Tuning an antibody against a Paenibacillus N-acetyltransferase

The target is an N-acetyltransferase from Paenibacillus: MMRQIPLDDVQAVLELLALQTTAYLVEAGLIGYKDIPPLRDSPLTLRCSKETFTGYYVNDREEGREELAGAIAWEEKGTELTITRMMVHSRHFRQGIASALIRHALTTNPQAGRFVVSTGEANLPAVRLYEKFGFHRTGKRTIAPSIALVTFEKIRGIQ

The starting binder is an antibody Fv: VH: QVQLVQSGAEVKKPGASVKVSCKASGYTFTDFNIHWVRQAPGQGLEWMGWIDPYNGNTNFAQIFQGRVTLTRDTSISTAYMDLNRLKSDDTAVYYCARFRGFGVWGGEDGDDVWGAGTTVTVSS VL: DIQMTQSPSSLSASVGDRVTITCQASQDILKNLNWYQQQPGKAPKLLIYDATRLETGVPSRFSGSGSGTDFTFTISSLQPEDIGTYYCQQDYELYTFGGGTKLEIK

Co-folded model of the target and the binder:
């Protein structure tokens, strides 16, 4: 079940921060670089974000409560949409959550003509996932010695 | 409002060193690299290097390796460029700049911002 | 370092003319190519990033095209305020500016 995360709800922000920390520690390990901005966030920096966050929730089997298992974030500028964050909790890997979040972003933003996303070049699972959804590589930028980001683009209606 | 404010003009003799400052305001200083670009009179733009203010990591154009030092003081949101062993052909305007962000890891896809430049004159 | 060859080095045109400037990279740089305008006495201003994307607030008469090694910057209808020097810049591996194109209005 997917829904927008209310950034003015303290409990929602604390849950998001916990997910973000877990997910981005995995990415930091994959790329061999720990000084990435999501690992510096606080409840305040998330609450002040201009991004739209959508959460993927699953039911806790024993408690009947919902758990935030993943999230995607984006910003819009005109007809361009930049996917700024993609997060799946490590205990929910390989359940199709990242694919569902990307599909949600692509289908619920019909006004967007261009989608842009960047990730660490060495984050091969993310690279392969974006390519699966029709994103193609358009750029690369070095951010530290031997550490690079790659940028992908998807134009609506073009494969 | 995002701003980069640079220190004033410098006149130096050959063989000396110069230190130019660049104070950032209106954004989180540690979220963007600070770049240094120079322009000799009547000439084009020449990229010198960047510093990551969060961790102090740097990178330089090959011709400046060993001559340029980039540092920062995060407590006052200020970047510094030191150029040593000055020669007359180092006479230039020195810019600091924040280049456009990448929109990754929650980082803002923020605009390109340049300081007004610092004139360094090297003459005997 | 990646070399950027920009042409022409200078050009003179009339208001309303279509202006084209080219930039060639010494290796494939994908779309890692930006275009800057520098008016006399001022700091450079970003116009186009990622080869084709218009910076916020930049008039639509400015455009960029290309990928790989060959890039083109176009002003569809030159205006008096477009006087200045135009630079391409690669950001694929470190940073390199082209030599610049000085644009004068007749």
């Amino acid at each position: 079940m997917m829904r927008q995360i209310p950034l003015d709800d303290v409990q929602a922000v604390l849950e998001l921060l916990a997910l973000q920390t877990t997910a981005y520690l995995v990415e930091a390990g994959l790329i061999g670089y720990k000084d990435i901005p999501p690992l510096r966030d606080s409840p305040l920096t998330l609450r002040c974000s201009k991004e739209t966050f959508t959460g993927y929730y699953v039911n806790d089997r024993e408690e009947g409560r919902e758990e935030l298992a993943g999230a995607i974030a984006w910003e819009e500028k005109g007809t361009e949409l930049t996917i700024t964050r993609m997060m799946v909790h490590s205990r929910h890997f390989r359940q199709g959550i990242a694919s569902a979040l990307i599909r949600h972003a692509l289908t619920t933003n019909p006004q967007a003509g261009r989608f842009v996303v960047s990730t660490g070049e060495a984050n091969l699972p993310a690279v392969r996932l974006y390519e699966k959804f029709g994103f193609h590589r358009t750029g690369k930028r070095t951010i530290a010695p031997s550490i690079a980001l790659v940028t992908f683009e998807k134009i609506r209606g073009i494969q | 409002q995002v701003q980069l404010v640079q220190s004033g003009a410098e006149v130096k003799k050959p063989g000396a060193s110069v230190k130019v400052s660049c104070k950032a305001s209106g954004y989180t200083f540690t979220d963007f690299n600070i770049h240094w670009v120079r322009q000799a009179p009547g000439q084009g733009l020449e990229w010198m290097g960047w510093i990551d203010p969060y961790n102090g990591n740097t990178n330089f154009a090959q011709i400046f390796q060993g001559r340029v030092t980039l540092t920062r003081d995060t407590s006052i949101s200020t970047a510094y460029m030191d150029l040593n062993r000055l020669k007359s052909d180092d006479t230039a305007v020195y810019y600091c700049a924040r280049f456009r962000g990448f929109g990754v890891w929650g980082g803002e896809d923020g605009d390109d911002v340049w300081g007004a430049g610092t004139t360094v004159t090297v003459s005997s | 370092d990646i070399q950027m060859t920009q042409s022409p080095s200078s050009l003179s045109a009339s208001v309303g003319d279509r202006v084209t400037i080219t930039c060639q990279a010494s290796q494939d740089i994908l779309k890692n190519l930006n275009w800057y305008q520098q008016q006399p006495g001022k700091a450079p201003k970003l116009l186009i990033y990622d080869a084709t994307r218009l910076e916020t607030g930049v008039p639509s008469r400015f455009s960029g095209s290309g990928s790989g090694t060959d890039f083109t910057f176009t002003i569809s209808s030159l205006q008096p305020e477009d006087i200045g020097t135009y630079y391409c810049q690669q950001d694929y591996e470190l940073y390199t500016f082209g030599g610049g194109t000085k644009l004068e209005i007749k």

Numbering is sequential along each chain. Antibody residues are marked heavy or light, and unmarked residues belong to the target. All structures and binding effects here are computed rather than measured.

At the site, heavy Trp105 in CDR-H3 nestles among Tyr24, Ile31, Ile36, Pro37, Pro38, Ile143 and Leu149 and hydrogen bonds to Glu27. Both it and heavy Gly106 pair with the backbone of Thr84. CDR-H2 meets the loop carrying Tyr33 and Asp35, while the light chain follows the strand from Thr138 to Arg141.

The first variant, heavy N55D with light D50R, ranks far worse than the start. Heavy Asn55 hydrogen bonds to Tyr33 and Asp35, whereas aspartate puts a negative charge beside Asp35. Light Arg50 pairs with Glu80 and Glu153 but gives up the aspartate's salt bridge to Arg141. The new pairings apparently do not repay the repulsion and lost bonds.

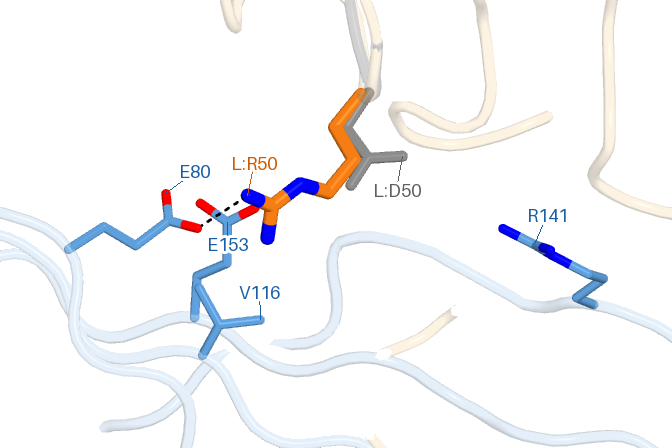
Light D50R, with the old side chain in gray, the new one in orange, and target Glu80, Val116, Arg141 and Glu153 in blue. These views use one predicted model apiece and draw its polar contacts as dashes; the text counts only contacts that most of the models share.

Light N32Q/Y92H is a poorer predicted binder than the start. Glutamine preserves the hydrogen bond to the Lys140 backbone, but histidine only grazes Lys140, where tyrosine rests against it. Light Arg53 also loses its salt bridge to Glu80, although other polar contacts form nearby.

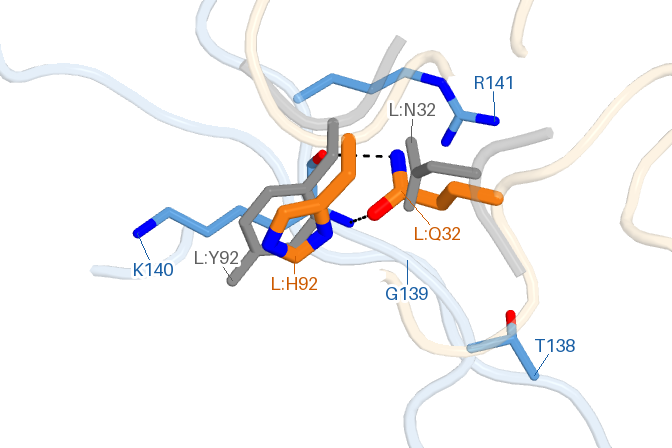
Light N32Q/Y92H beside the target strand from Thr138 to Arg141.

Heavy D52S/G103E with light L30F underperforms badly in silico. Heavy Ser52 drops a faint contact with Tyr33, heavy Glu103 gains bonds to Lys77 and Thr82, and light Phe30 covers Thr138 and Gly139 as leucine does. These contacts do not explain the decline.

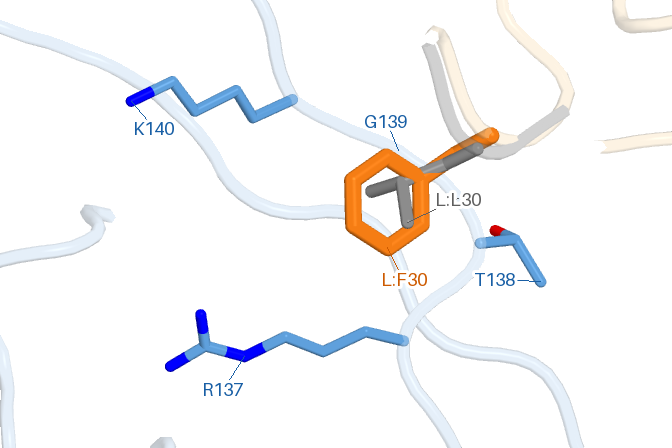
Light L30F with target residues Arg137 to Lys140.

Combining heavy G106Y with light Y92E is predicted to impair binding severely. The variant has no reliable placement on the target, so its contacts are unknown. A ring may not fit where heavy Gly106 meets the Thr84 backbone, but the tyrosine against Lys140 is removed too.

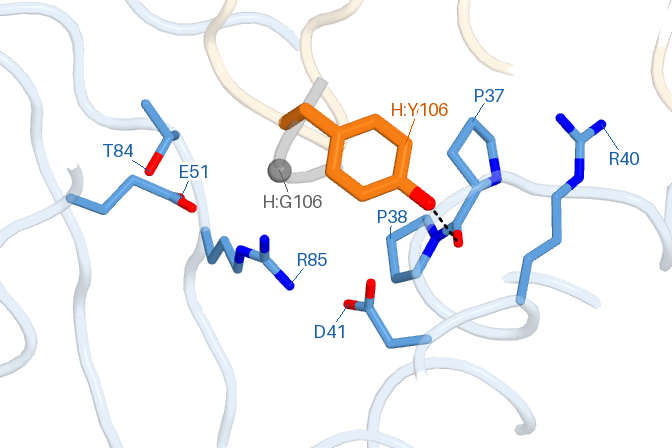
Heavy G106Y with target residues including Pro37, Thr84 and Arg85.

Heavy Y54W/R100D ranks far worse, again with an uncertain binding geometry. Heavy Tyr54 originally lies against Asp35 and Arg40, and heavy Arg100 sits near the positive Lys77. Reversing that charge looks attractive on paper, but its effect cannot be separated from that of the bulkier tryptophan.

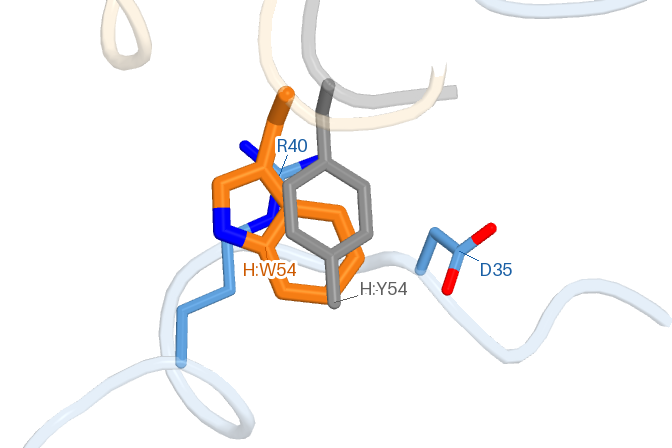
Heavy Y54W with target Asp35 and Arg40.

Heavy G103I/G107M outperforms the start in silico and becomes the best design so far. These two CDR-H3 glycines make little or no contact, whereas isoleucine leans on Thr82 and methionine on Pro37. Heavy Phe102 also reaches Ser118. Added nonpolar packing is a plausible reason, though either change could supply most of the gain.

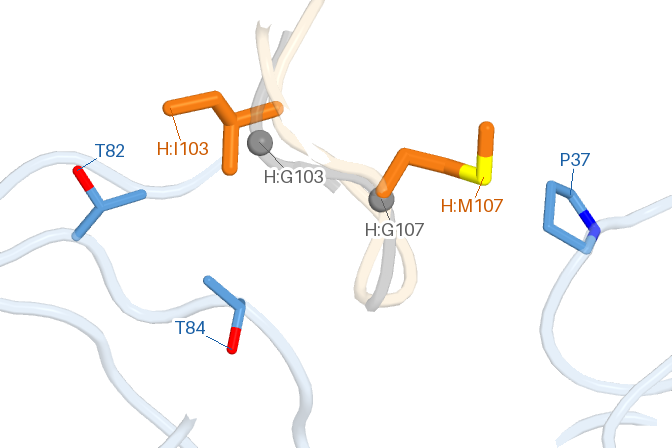
Heavy G103I/G107M with target Pro37, Thr82 and Thr84.

On that background, heavy N57I with light L94D ranks better, and both changes are kept. Heavy Asn57 only brushes Tyr33, while isoleucine settles against Pro145, whose ring suits a hydrophobic partner. Heavy Arg100 also loses its close approach to Lys77. Light position 94 makes no lasting contact before or after, but an indirect effect remains possible.

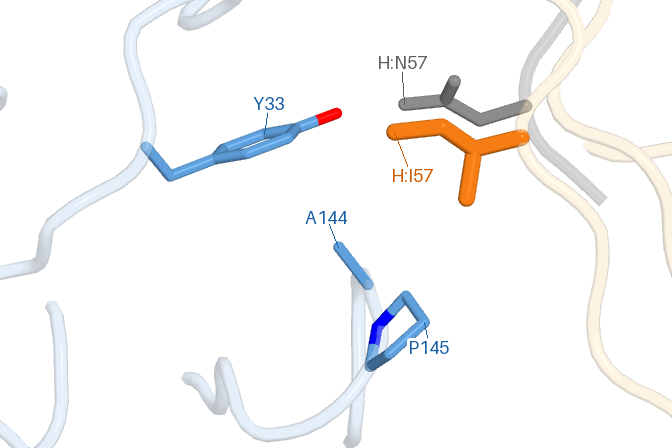
Heavy N57I with target Tyr33, Ala144 and Pro145.

Heavy V104Q with light N32S/Y92Q is a poorer predicted binder than the best design so far. Heavy Gln104 gains a hydrogen bond to the Ser118 backbone but loses valine's contact with Leu149. Light Ser32 lets go of Gly139, and light Gln92 stays on Lys140 while adding a backbone bond to Thr142. The extra hydrogen bonds may be worth less than the hydrophobic contact.

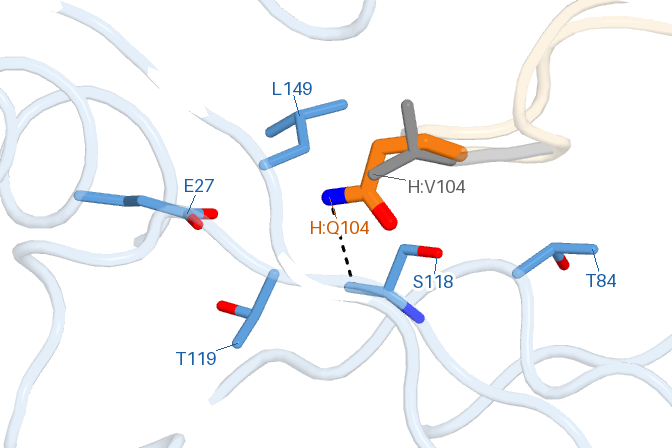
Heavy V104Q with target Glu27, Thr84, Ser118, Thr119 and Leu149.

Heavy T58A/F102V with light N32S is predicted to improve binding, and all three changes carry forward. Heavy Val102 retains Arg141 and Leu149 but gives up phenylalanine's contacts with Ser118 and Thr151. Light Ser32 keeps the bond to the Lys140 backbone, heavy Ala58 skims Pro145, and light Leu30 now reaches Arg137. Smaller side chains may let the loops settle better, though the contacts offer no clear explanation.

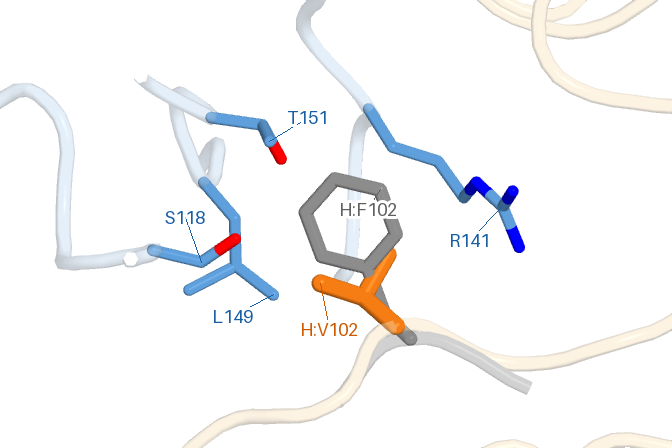
Heavy F102V with target Ser118, Arg141, Leu149 and Thr151.

Against this new design, heavy Y54D/I103R ranks worse. Both replacements form salt bridges, aspartate with Arg40 and arginine with Glu75. However, heavy Asp54 puts a like charge where tyrosine lay against Asp35, and heavy Asn55 loses its bonds to Tyr33 and Asp35. As with heavy N55D, an added acid seems to disturb this patch.

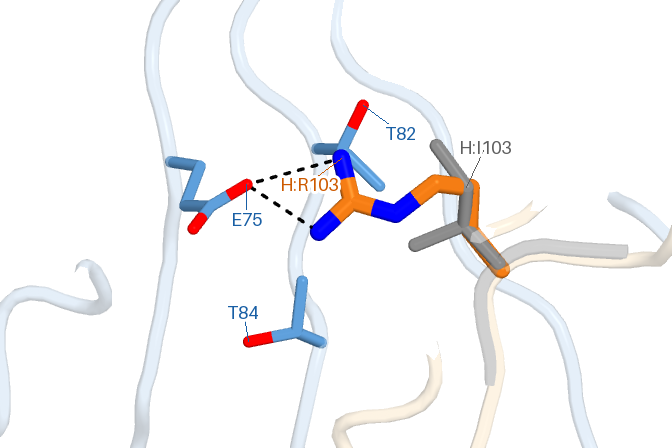
Heavy I103R with target Glu75, Thr82 and Thr84.

Heavy G106L with light S32R is a much poorer predicted binder and cannot be placed with confidence. Both original residues are small and bond to target backbone, at Thr84 and Lys140 respectively, so either replacement could crowd the interface.

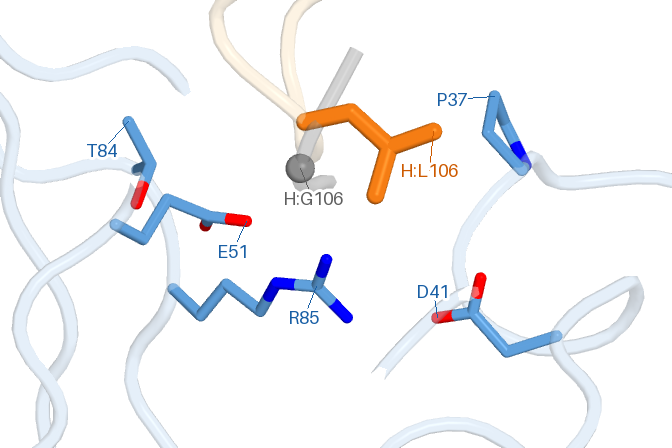
Heavy G106L with target Pro37, Asp41, Glu51, Thr84 and Arg85.

Light Y92L/Y95S underperforms by a wide margin in silico. Leucine still touches Lys140 and adds backbone bonds to Thr142, while serine loses only a marginal contact with Arg141. The contacts leave the result unexplained, though the tyrosines might help support the antibody's own loops.

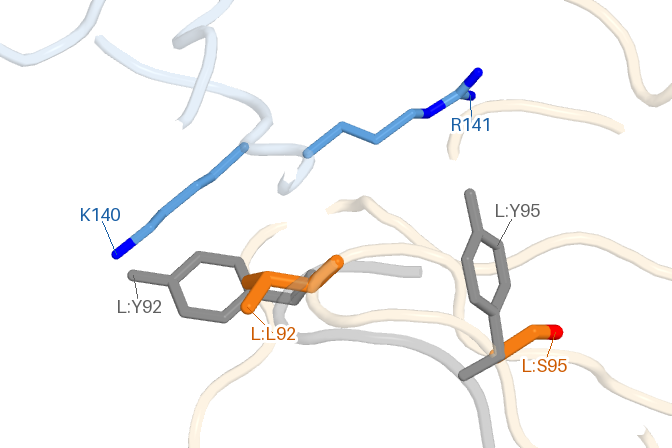
Light Y92L/Y95S with target Lys140 and Arg141.

Heavy G106N with light S32R ranks far worse, and no dependable complex emerges. A polar replacement for the glycine at Thr84 thus fares much like leucine, but the shared arginine could be responsible in both variants.

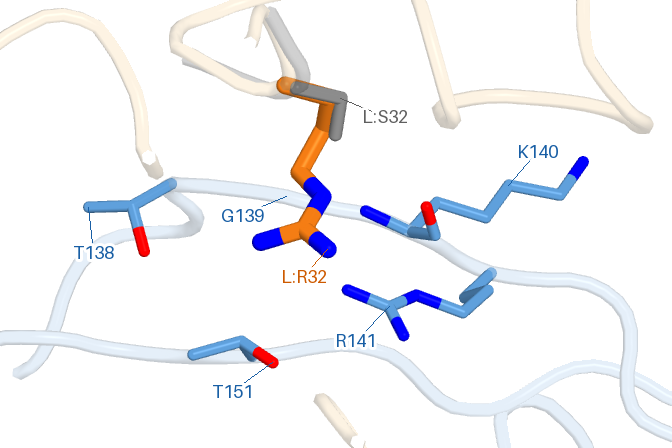
Light S32R, overlaid on the earlier design's pose, with target Thr138 to Arg141 and Thr151.

Heavy V104G with light S32N/E93D is predicted to impair binding. Light Asn32 regains Gly139, and light Asp93, like the glutamate, hardly reaches Thr142. Glycine removes valine's packing against Ser118 and Leu149, and heavy Asp52 loses a hydrogen bond to Tyr33. Both replacements of heavy Val104 give up Leu149, suggesting that this contact matters.

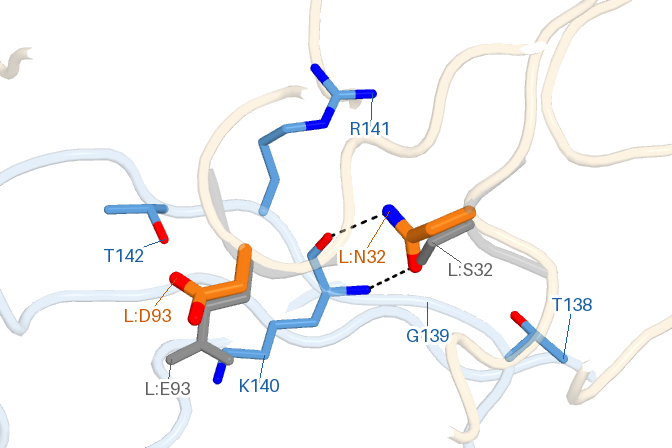
Light S32N/E93D with target residues Thr138 to Thr142.

Heavy R100D/G106V with light Y92D ranks far worse, with no trustworthy geometry to inspect. In the best design so far, heavy Arg100 is again near Lys77 and makes a backbone hydrogen bond to Arg141, heavy Gly106 pairs with Thr84, and light Tyr92 rests on Lys140. Any of the changes could contribute to the decline.

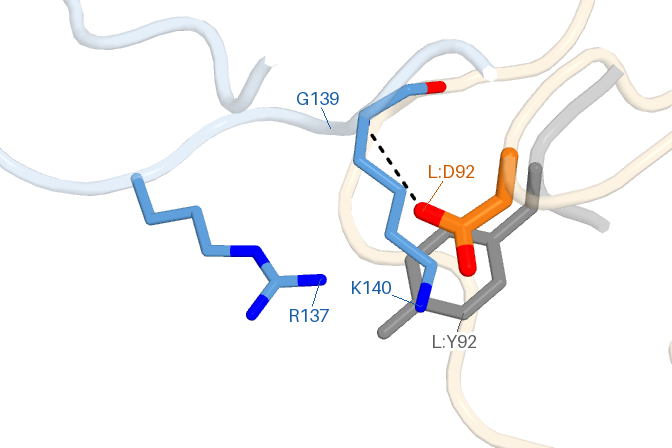
Light Y92D with target Arg137, Gly139 and Lys140.

The best design overall carries heavy N57I/T58A/F102V/G103I/G107M and light N32S/L94D. It ranks far better than the start and has a confidently predicted interface.

Its sequence is: VH: QVQLVQSGAEVKKPGASVKVSCKASGYTFTDFNIHWVRQAPGQGLEWMGWIDPYNGIANFAQIFQGRVTLTRDTSISTAYMDLNRLKSDDTAVYYCARFRGVIVWGMEDGDDVWGAGTTVTVSS VL: DIQMTQSPSSLSASVGDRVTITCQASQDILKSLNWYQQQPGKAPKLLIYDATRLETGVPSRFSGSGSGTDFTFTISSLQPEDIGTYYCQQDYEDYTFGGGTKLEIK

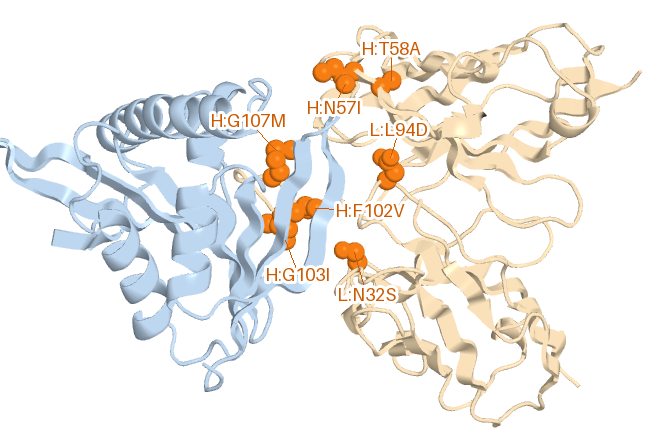
The final complex, with the target in pale blue, the binder in pale orange and the changed side chains as orange spheres.

For this target, the predictions favor a hydrophobic CDR-H3 built around heavy Trp105, which is never varied, and the backbone pairing of heavy Gly106 with Thr84. Valines at heavy 102 and 104 meet Leu149, while heavy Ile103, Met107 and, in CDR-H2, Ile57 add nonpolar contacts with Thr82, Pro37 and Pro145. Around this core, the favored design keeps heavy Tyr54 and a neutral hydrogen bonder at heavy 55 beside Asp35, a small polar light 32 and an aromatic light 92 at Lys140, and light Asp91 paired with Arg141.

The predictions disfavor new acids near Asp35, charged residues at heavy 103, charge reversal at light 50, and replacing heavy Val104, heavy Gly106 or light Tyr92. Every variant combines changes, so these preferences remain inferences. Across them, nonpolar packing that preserves the backbone pairing fares better in silico than extra salt bridges.